Designing an antibody against an ArnR1-like winged helix domain

The target is an ArnR1-like winged helix-turn-helix domain-containing protein from Thermoplasmata; the sequence may be just one domain of it. The binder is an antibody Fv.

Target sequence: MNFIIKLLIMEEGFVLSNKFRKVVFNELITSDANARDISKKHHIPLSAVERAIKDLEGAGLIKEDKDRYTLTKEGEKLAEKLKRQMI

Starting binder: VH: QVQLQESGPGLVKPSQTLSLTCTVSAYPTTSLYFWNWIRQHPGKGLEWIGYIDYSGSTDYNPSLKSRVTISRDTSKNQFSLKLSSVTAADTAVYYCARSIGRRGFQSWGQGTTLTVSS VL: DIQMTQSPSSLSASVGDRVTITCRASQNIDEVLAWYQQKPGKVPKPLIYSADTLQSGVPSRFSGSGSGTDFTLTISSLQPEDVATYFCHQNYDLPQTFGAGTKLELK

Modelled complex:
Amino acid sequence: MNFIIKLLIMEEGFVLSNKFRKVVFNELITSDANARDISKKHHIPLSAVERAIKDLEGAGLIKEDKDRYTLTKEGEKLAEKLKRQMI
Amino acid sequence: QVQLQESGPGLVKPSQTLSLTCTVSAYPTTSLYFWNWIRQHPGKGLEWIGYIDYSGSTDYNPSLKSRVTISRDTSKNQFSLKLSSVTAADTAVYYCARSIGRRGFQSWGQGTTLTVSS
Amino acid sequence: DIQMTQSPSSLSASVGDRVTITCRASQNIDEVLAWYQQKPGKVPKPLIYSADTLQSGVPSRFSGSGSGTDFTLTISSLQPEDVATYFCHQNYDLPQTFGAGTKLELK
Repeated sequence: MNFIIKLLIMEEGFVLSNKFRKVVFNELITSDANARDISKKHHIPLSAVERAIKDLEGAGLIKEDKDRYTLTKEGEKLAEKLKRQMI
Repeated sequence: QVQLQESGPGLVKPSQTLSLTCTVSAYPTTSLYFWNWIRQHPGKGLEWIGYIDYSGSTDYNPSLKSRVTISRDTSKNQFSLKLSSVTAADTAVYYCARSIGRRGFQSWGQGTTLTVSS
Repeated sequence: DIQMTQSPSSLSASVGDRVTITCRASQNIDEVLAWYQQKPGKVPKPLIYSADTLQSGVPSRFSGSGSGTDFTLTISSLQPEDVATYFCHQNYDLPQTFGAGTKLELK
């Protein structure tokens, strides 16, 4: 297995293995958002959203821009991969 | 916050086996990360030795592969390096480090100096 | 193996100067490139990952750019605490490899 492919599979598993990381990541595919907006929209405790954000940021998949979160380039590549799998 | 701490001997004789242990806090070594060993030579800079990943799989630098074993003790939340048949060229500061995905090494131990001398 | 060639190997600059350090990969590594800062007697500290993404807590005077084989670390206005050795690192293919470092000193 090519090492870069192993890294991408690992990142995919990191997102999909936790329900809150999955919700947060999917929301940020379509829009920038802060933790409170995500918590209200998806009816998830703010603390759980904040933990998922910290995890995803620690993995380099999302970043903070001012008062909102967006996908990084790495996050965008992963999002494209996930889209292809759903088709 | 994750913390990593290396432990082992400071001095090893030529031809012996170096054994180092990294103790990991705050995160289990079975979580979705890579657990790496890296060394820094006074004259050569940084060299990646290898990793053990979350599943227990290993990959090693080909330059060291014949002499290196990385292993994990999940009950102690530790991972270890064994380097056999050491020579003076193995004198370096040894670091353990955690990485995830394409991001590189986000957390490093403090390093431990190994000197190979007769 | 992918060689990472850093230049310059050392440089001296004054406080307030714009500093540029380059790193060249012997093969395409996309944007899978990180930068680390190492002060004497300390462990390397992550600065930048994915070529241009600033690590949390790193001052905004640091920036990175590049993709493919040519990468640049820039300090827009050098500060005294930026005296260190800087390493680039590729995590695209095994073995993972580092540049030889750029030692940055004050004039």

The site is mostly helical. It offers a hydrophobic patch (Phe3, Ile4, Leu7, Met10, Phe14) beside Lys6, a stretch of small residues (Gly58, Ala59, Gly60), and a charged region (Lys63, Lys73, Glu74, Lys77).

Binder residues carry H: for the heavy chain or L: for the light, numbered sequentially along each; target residues have no prefix. Every structure and binding effect here is computed, not measured. Each mutant is built on, and compared with, the best design so far, called the incumbent.

The first mutant combines H:Asp59 to Glu, H:Ile100 to Lys and L:Glu31 to Lys. The aspartate grazes Lys6, the isoleucine packs against Met10, Phe14 and Ala59, and the glutamate pairs with Lys77. Probably, these substitutions leave the binder binding far less tightly. No reliable pose emerges. Placing one lysine against hydrophobic residues and another beside Lys77 could both be costly.

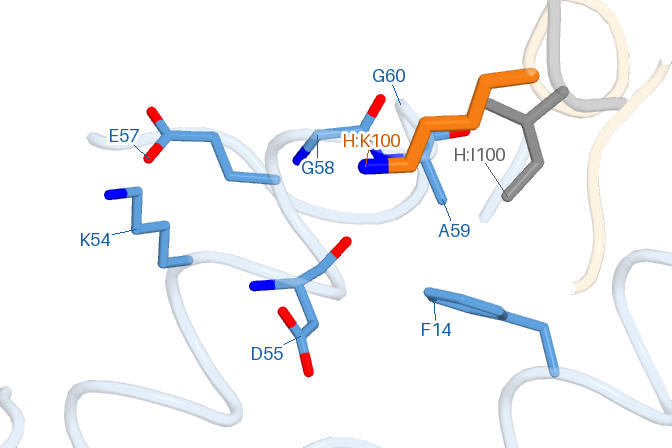
H:Ile100 to Lys, overlaid on the earlier pose near Phe14 and Ala59, with the old side chain gray, the new orange and target residues blue. Throughout, dashed lines are the polar contacts of just the one model drawn; a bond that most other predictions lack is treated as absent in the text.

Next is H:Arg102 to Glu, in CDR-H3. The arginine touches Ile4, Leu7, Leu8 and Glu74 and forms a salt bridge with Glu11, but lies near the like-charged Lys77. Relative to the incumbent, predicted binding improves, and the substitution is kept. The pose shifts, and the glutamate pairs with Lys77 while its backbone hydrogen-bonds to Glu74. Turning repulsion into attraction at Lys77 plausibly outweighs losing Glu11 and placing an acid near Glu74.

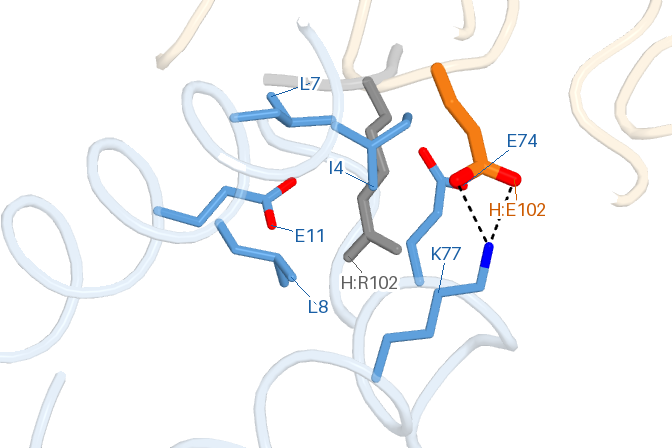
H:Arg102 to Glu, with Leu7, Glu11, Glu74 and Lys77.

L:Asn91 to Leu changes a CDR-L3 residue resting on Phe3. The variant's predicted affinity comes out about even. Leucine rests on the same ring, so extra hydrophobicity apparently adds little.

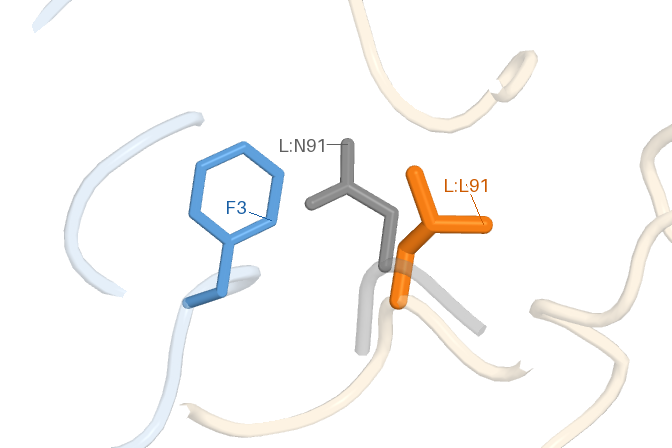
L:Asn91 to Leu, beside Phe3.

H:Asp59 to Asn neutralizes a residue that now forms a salt bridge with Lys6. This probably makes little difference to binding. Asparagine only brushes the lysine, which suggests the bridge is dispensable.

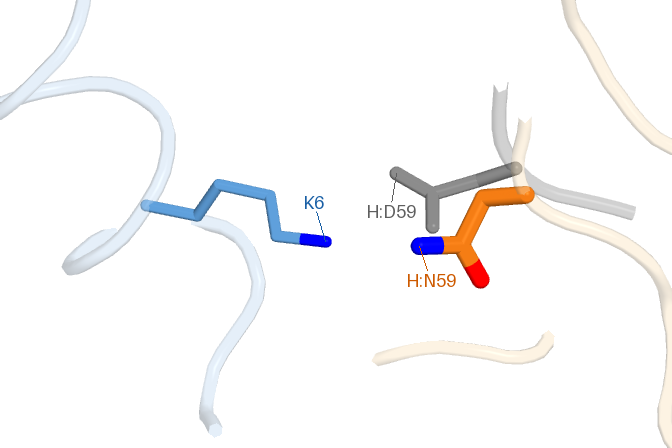
H:Asp59 to Asn, beside Lys6.

H:Gly101 to Asp adds a side chain where CDR-H3 skims Phe3, Leu7, Glu11 and Glu74. The predicted interaction suffers badly. The binder adopts a different pose, with the aspartate against Ser17. The original pose may have no room for it.

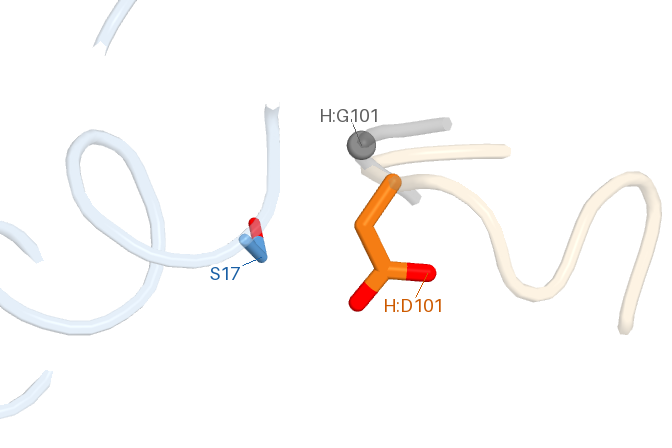
H:Gly101 to Asp near Ser17, with the old binder overlaid on the new pose.

Now take H:Asp59 to Phe, L:Glu31 to Gln, L:Tyr49 to Asn and L:Asp93 to Thr together. The first two pair with Lys6 and Lys77, the tyrosine has no stable contact, and L:Asp93 rests on Asn2. This form is predicted to grip far less tightly. It finds no dependable pose, so contacts cannot identify the cause.

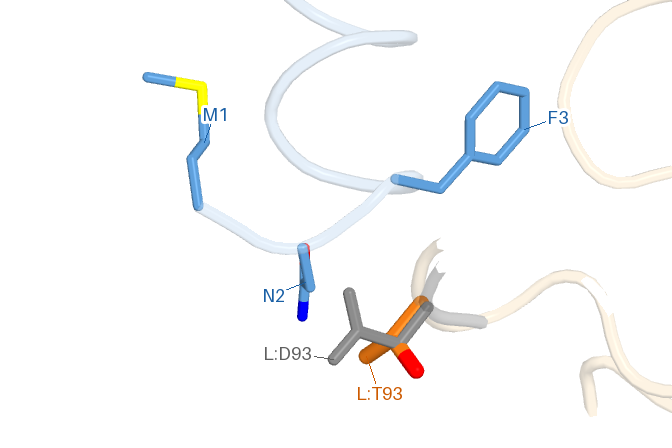
L:Asp93 to Thr, overlaid on the earlier pose near Met1, Asn2 and Phe3.

H:Gly101 to Ile puts a hydrophobic side chain at the glycine skimming Leu7 and its neighbours. Probably, it leaves the binder binding much more weakly. No convincing pose forms. Since acidic and hydrophobic replacements both fare badly, the likely requirement is glycine's small size or backbone freedom.

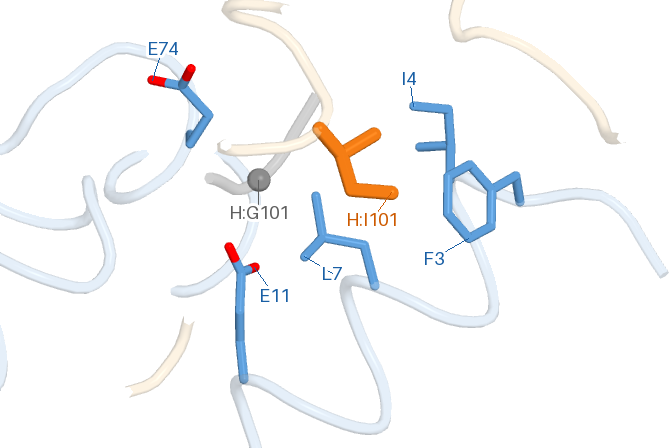
H:Gly101 to Ile, with Phe3, Leu7, Glu11 and Glu74.

L:Leu94 to Pro alters another residue packed against Phe3. Against the incumbent, predicted binding deteriorates sharply. Proline only grazes Met1 and Phe3, while H:Asp59 loses Lys6 and L:Tyr92 loses Asn2. Its short, rigid ring probably covers Phe3 poorly and may distort the loop.

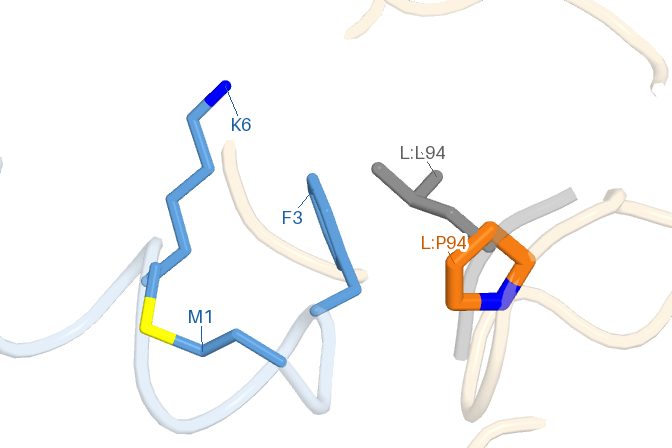
L:Leu94 to Pro, with Met1, Phe3 and Lys6.

The next mutant joins H:Leu32 to Ile, H:Tyr33 to Asn, H:Tyr54 to Gly and L:Thr53 to Asp. The leucine touches Met10, Glu11, Phe14 and Ala59, the tyrosines touch Gly58 and Phe14 respectively, and the threonine has no lasting contact. Its predicted affinity comes out ahead, and it becomes the incumbent. Isoleucine keeps the hydrophobic contacts, asparagine hydrogen-bonds to the Gly58 backbone, glycine gives up Phe14, and aspartate bridges to Lys63 and Lys73. The new polar pairings may explain the gain, though none is tested alone.

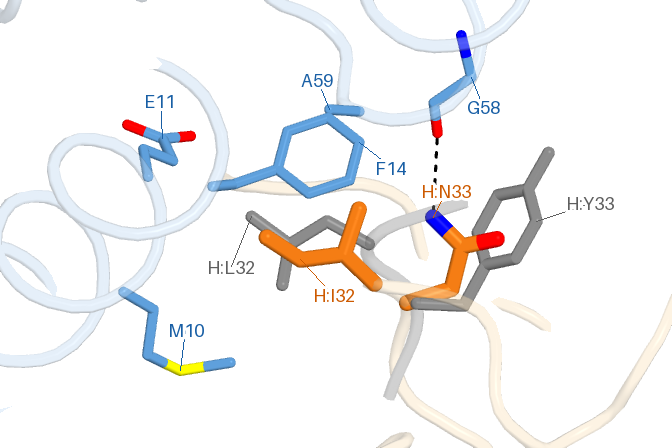
H:Leu32 to Ile and H:Tyr33 to Asn, with Met10, Phe14, Gly58 and Ala59.

Consider H:Asp59 to Tyr, H:Arg98 to Pro, H:Ile100 to Arg and L:Asp93 to Asn. In order, the old residues pair with Lys6, brush Gly58, pack against Ala59 and skim Met1 through Phe3. The combination probably impairs binding. Tyrosine and asparagine reach Met1, asparagine hydrogen-bonds to Asn2, arginine lies on Gly58, and proline has no stable contact. Losses elsewhere may outweigh the new contacts: the H:Asn33 bond to Gly58, the H:Tyr51 bond to Lys6 and the L:Asp53 bridge to Lys63.

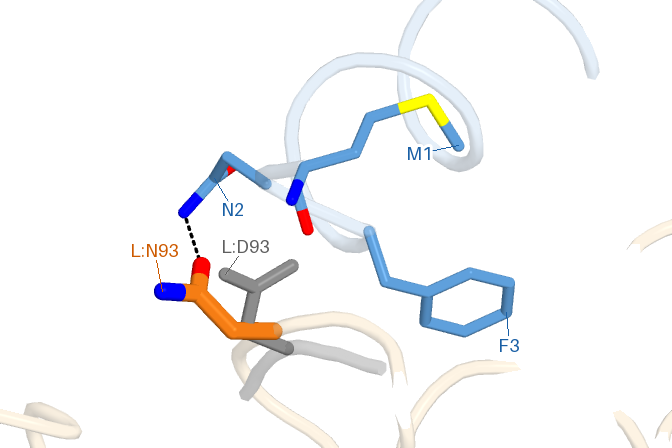
L:Asp93 to Asn, with Met1, Asn2 and Phe3.

L:Tyr92 to Phe removes the hydroxyl from a ring lying on Ile4. The predicted interaction is essentially unaffected. Phenylalanine keeps that packing and makes a backbone hydrogen bond with Phe3, so the hydroxyl seems unnecessary.

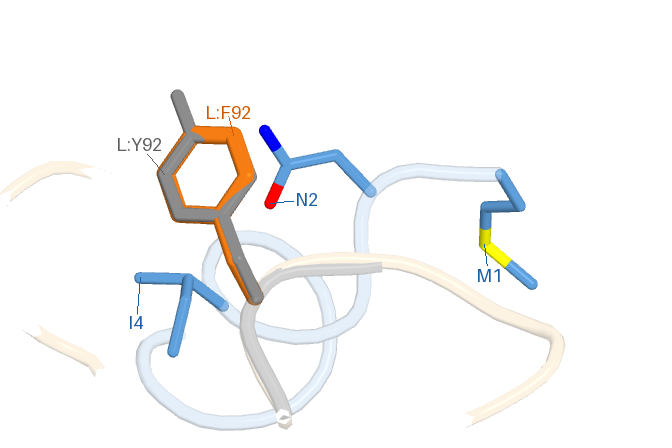
L:Tyr92 to Phe, with Met1, Asn2 and Ile4.

Another mutant carries H:Phe34 to Tyr, H:Asp53 to Glu, L:Asp53 to Ser and L:Asn91 to Val. The phenylalanine covers Phe3, Leu7 and Met10, H:Asp53 pairs with Lys6, L:Asp53 with Lys63 and Lys73, and the asparagine touches Phe3. This form is expected to grip less tightly. Tyrosine and valine preserve the packing, but neither glutamate nor serine keeps its salt bridges, and H:Tyr51 loses its bond to Lys6. The lost lysine pairings are the likeliest cause.

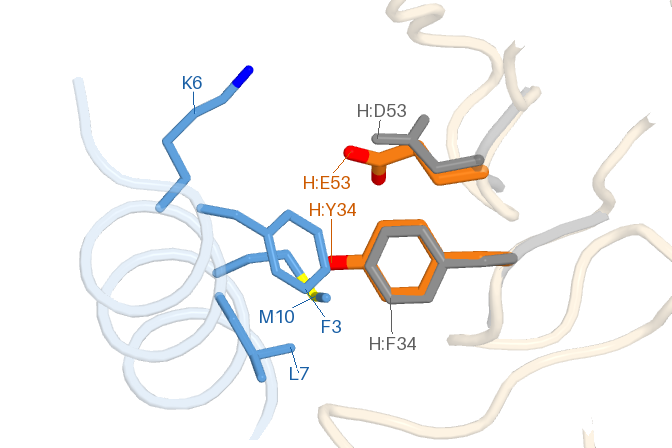
H:Phe34 to Tyr and H:Asp53 to Glu, with Phe3, Lys6, Leu7 and Met10.

We turn to H:Ile100 to Val, H:Arg103 to Gln and L:Glu31 to Gln. The isoleucine rests on Ala59, the arginine grazes a stretch including Lys63 and Glu74, and the glutamate touches Lys73 and pairs with Lys77. Probably, these leave the binder binding more tightly, and all are carried forward. Valine keeps Ala59, H:Gln103 remains peripheral, and L:Gln31 keeps Lys73 without the Lys77 bridge. H:Arg98 gains a hydrogen bond to the Gly58 backbone. Removing a positive charge near Lys63 may help, but the credit cannot be divided.

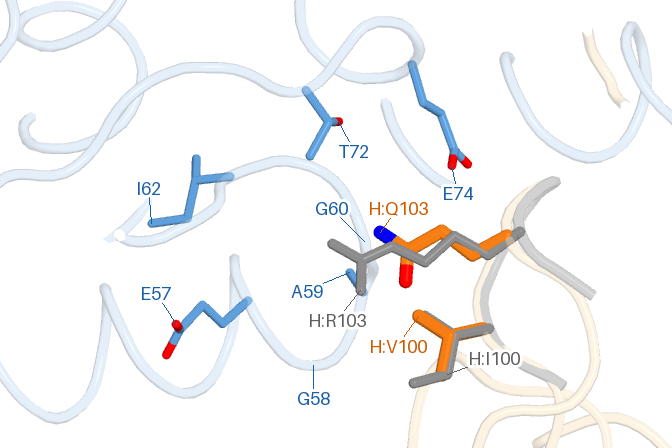
H:Ile100 to Val and H:Arg103 to Gln, with Ala59, Gly60, Thr72 and Glu74.

H:Tyr27 to His, H:Gly101 to Val, L:Ser50 to Glu and L:Tyr92 to Ile come together. The first three lightly touch Gly58, the Leu7 region and Lys73 respectively, while L:Tyr92 packs against Ile4. Relative to the incumbent, predicted binding deteriorates steeply, with no trustworthy pose. The earlier glycine mutants make the valine the chief suspect.

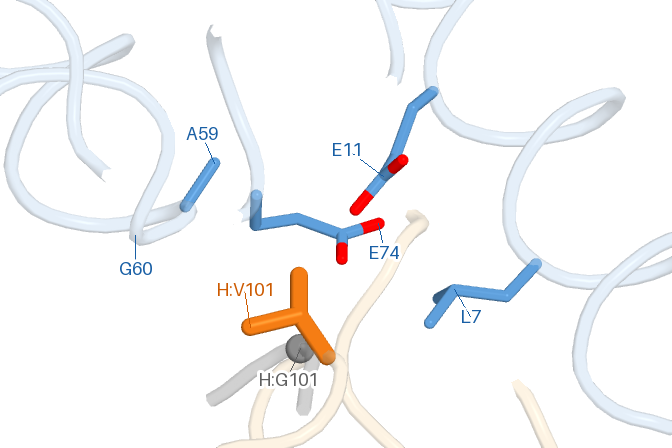
H:Gly101 to Val, with Leu7, Glu11, Ala59 and Glu74.

Next come H:Asn33 to Tyr, L:Gln31 to Leu and L:Tyr49 to Phe. The asparagine bonds to the Gly58 backbone, the glutamine rests on Lys73, and the tyrosine brushes Lys63 and Thr72. The variant's computed affinity comes out behind. Leucine keeps Lys73 and phenylalanine has no stable contact. The restored tyrosine merely packs against Gly58, H:Arg98 also loses its bond there, and H:Tyr51 and H:Asp59 lose their bonds to Lys6. This is consistent with Gly58 favoring polar partners.

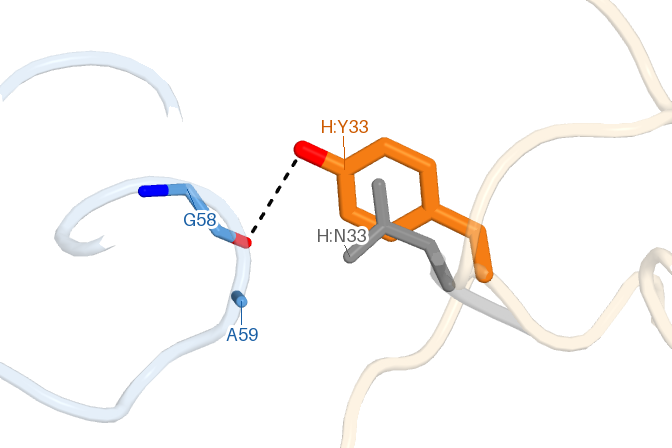
H:Asn33 to Tyr, with Gly58 and Ala59.

H:Asp59 to Tyr, now alone, replaces a salt-bridge partner of Lys6. It probably makes little difference to binding. Tyrosine finds no lasting contact, again suggesting that this bridge is optional, perhaps because H:Asp53 also pairs with Lys6.

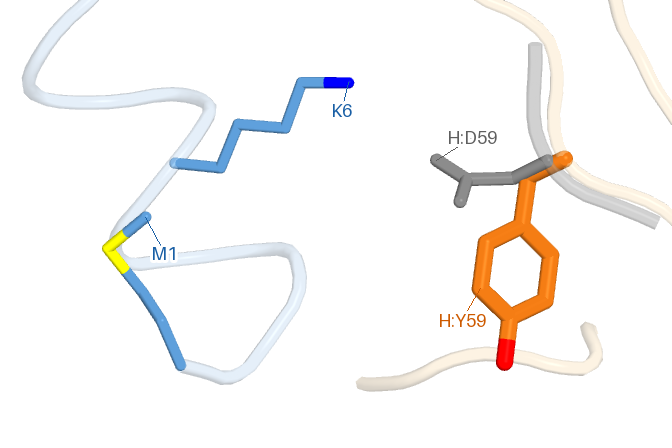
H:Asp59 to Tyr, with Met1 and Lys6.

L:Leu94 to Ile swaps the side chain on Phe3 for its isomer. The predicted interaction is about the same. Isoleucine keeps the packing that proline loses, so either branched shape seems to serve.

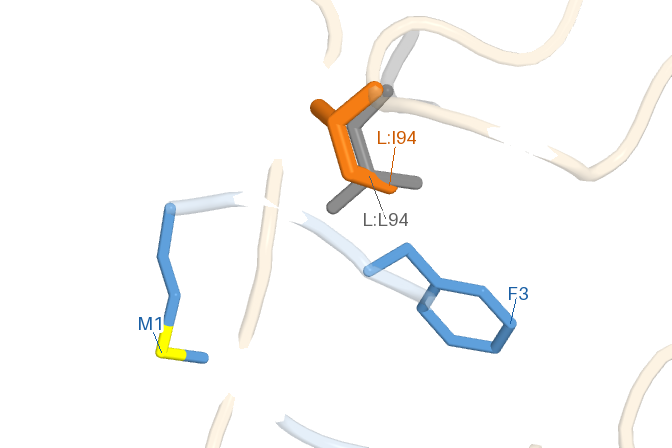
L:Leu94 to Ile, with Met1 and Phe3.

The best design overall has a confidently modelled interface and is predicted to bind far better than the start. It carries H:Leu32 to Ile, H:Tyr33 to Asn, H:Tyr54 to Gly, H:Ile100 to Val, H:Arg102 to Glu, H:Arg103 to Gln, L:Glu31 to Gln and L:Thr53 to Asp.

Final binder: VH: QVQLQESGPGLVKPSQTLSLTCTVSAYPTTSINFWNWIRQHPGKGLEWIGYIDGSGSTDYNPSLKSRVTISRDTSKNQFSLKLSSVTAADTAVYYCARSVGEQGFQSWGQGTTLTVSS VL: DIQMTQSPSSLSASVGDRVTITCRASQNIDQVLAWYQQKPGKVPKPLIYSADDLQSGVPSRFSGSGSGTDFTLTISSLQPEDVATYFCHQNYDLPQTFGAGTKLELK

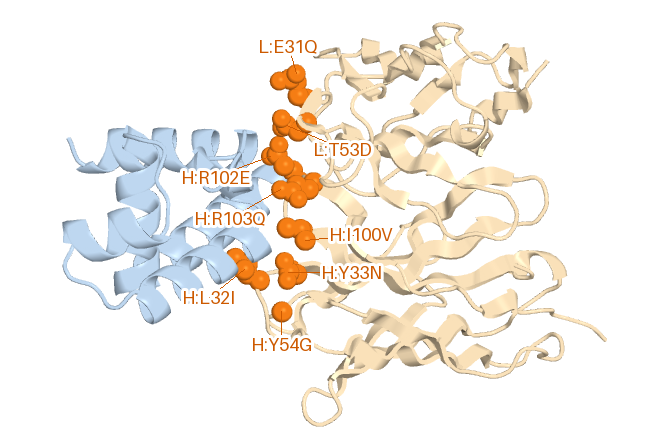
The final complex, with the target pale blue, the binder pale orange and side chains that differ from the start as orange spheres.

The predictions favor hydrophobic cover for Phe3, Ile4, Leu7, Met10, Phe14 and Ala59: rings at H:34, H:51 and L:92, and branched aliphatic side chains at H:32, H:100 and L:94. They favor acids facing the lysines, with H:Glu102 at Lys77, L:Asp52 at Lys73, L:Asp53 at Lys63 and Lys73, and H:Asp53 at Lys6. Of these, only H:Glu102 is tested alone. The Gly58 backbone appears to suit hydrogen-bond donors such as H:Asn33 and H:Arg98, while H:59 and L:91 tolerate some variety.

The predictions argue against replacing H:Gly101, putting proline at L:94 or placing positive charge near Lys77. Less certainly, since the evidence comes from combined substitutions, they disfavor a long basic side chain at H:100.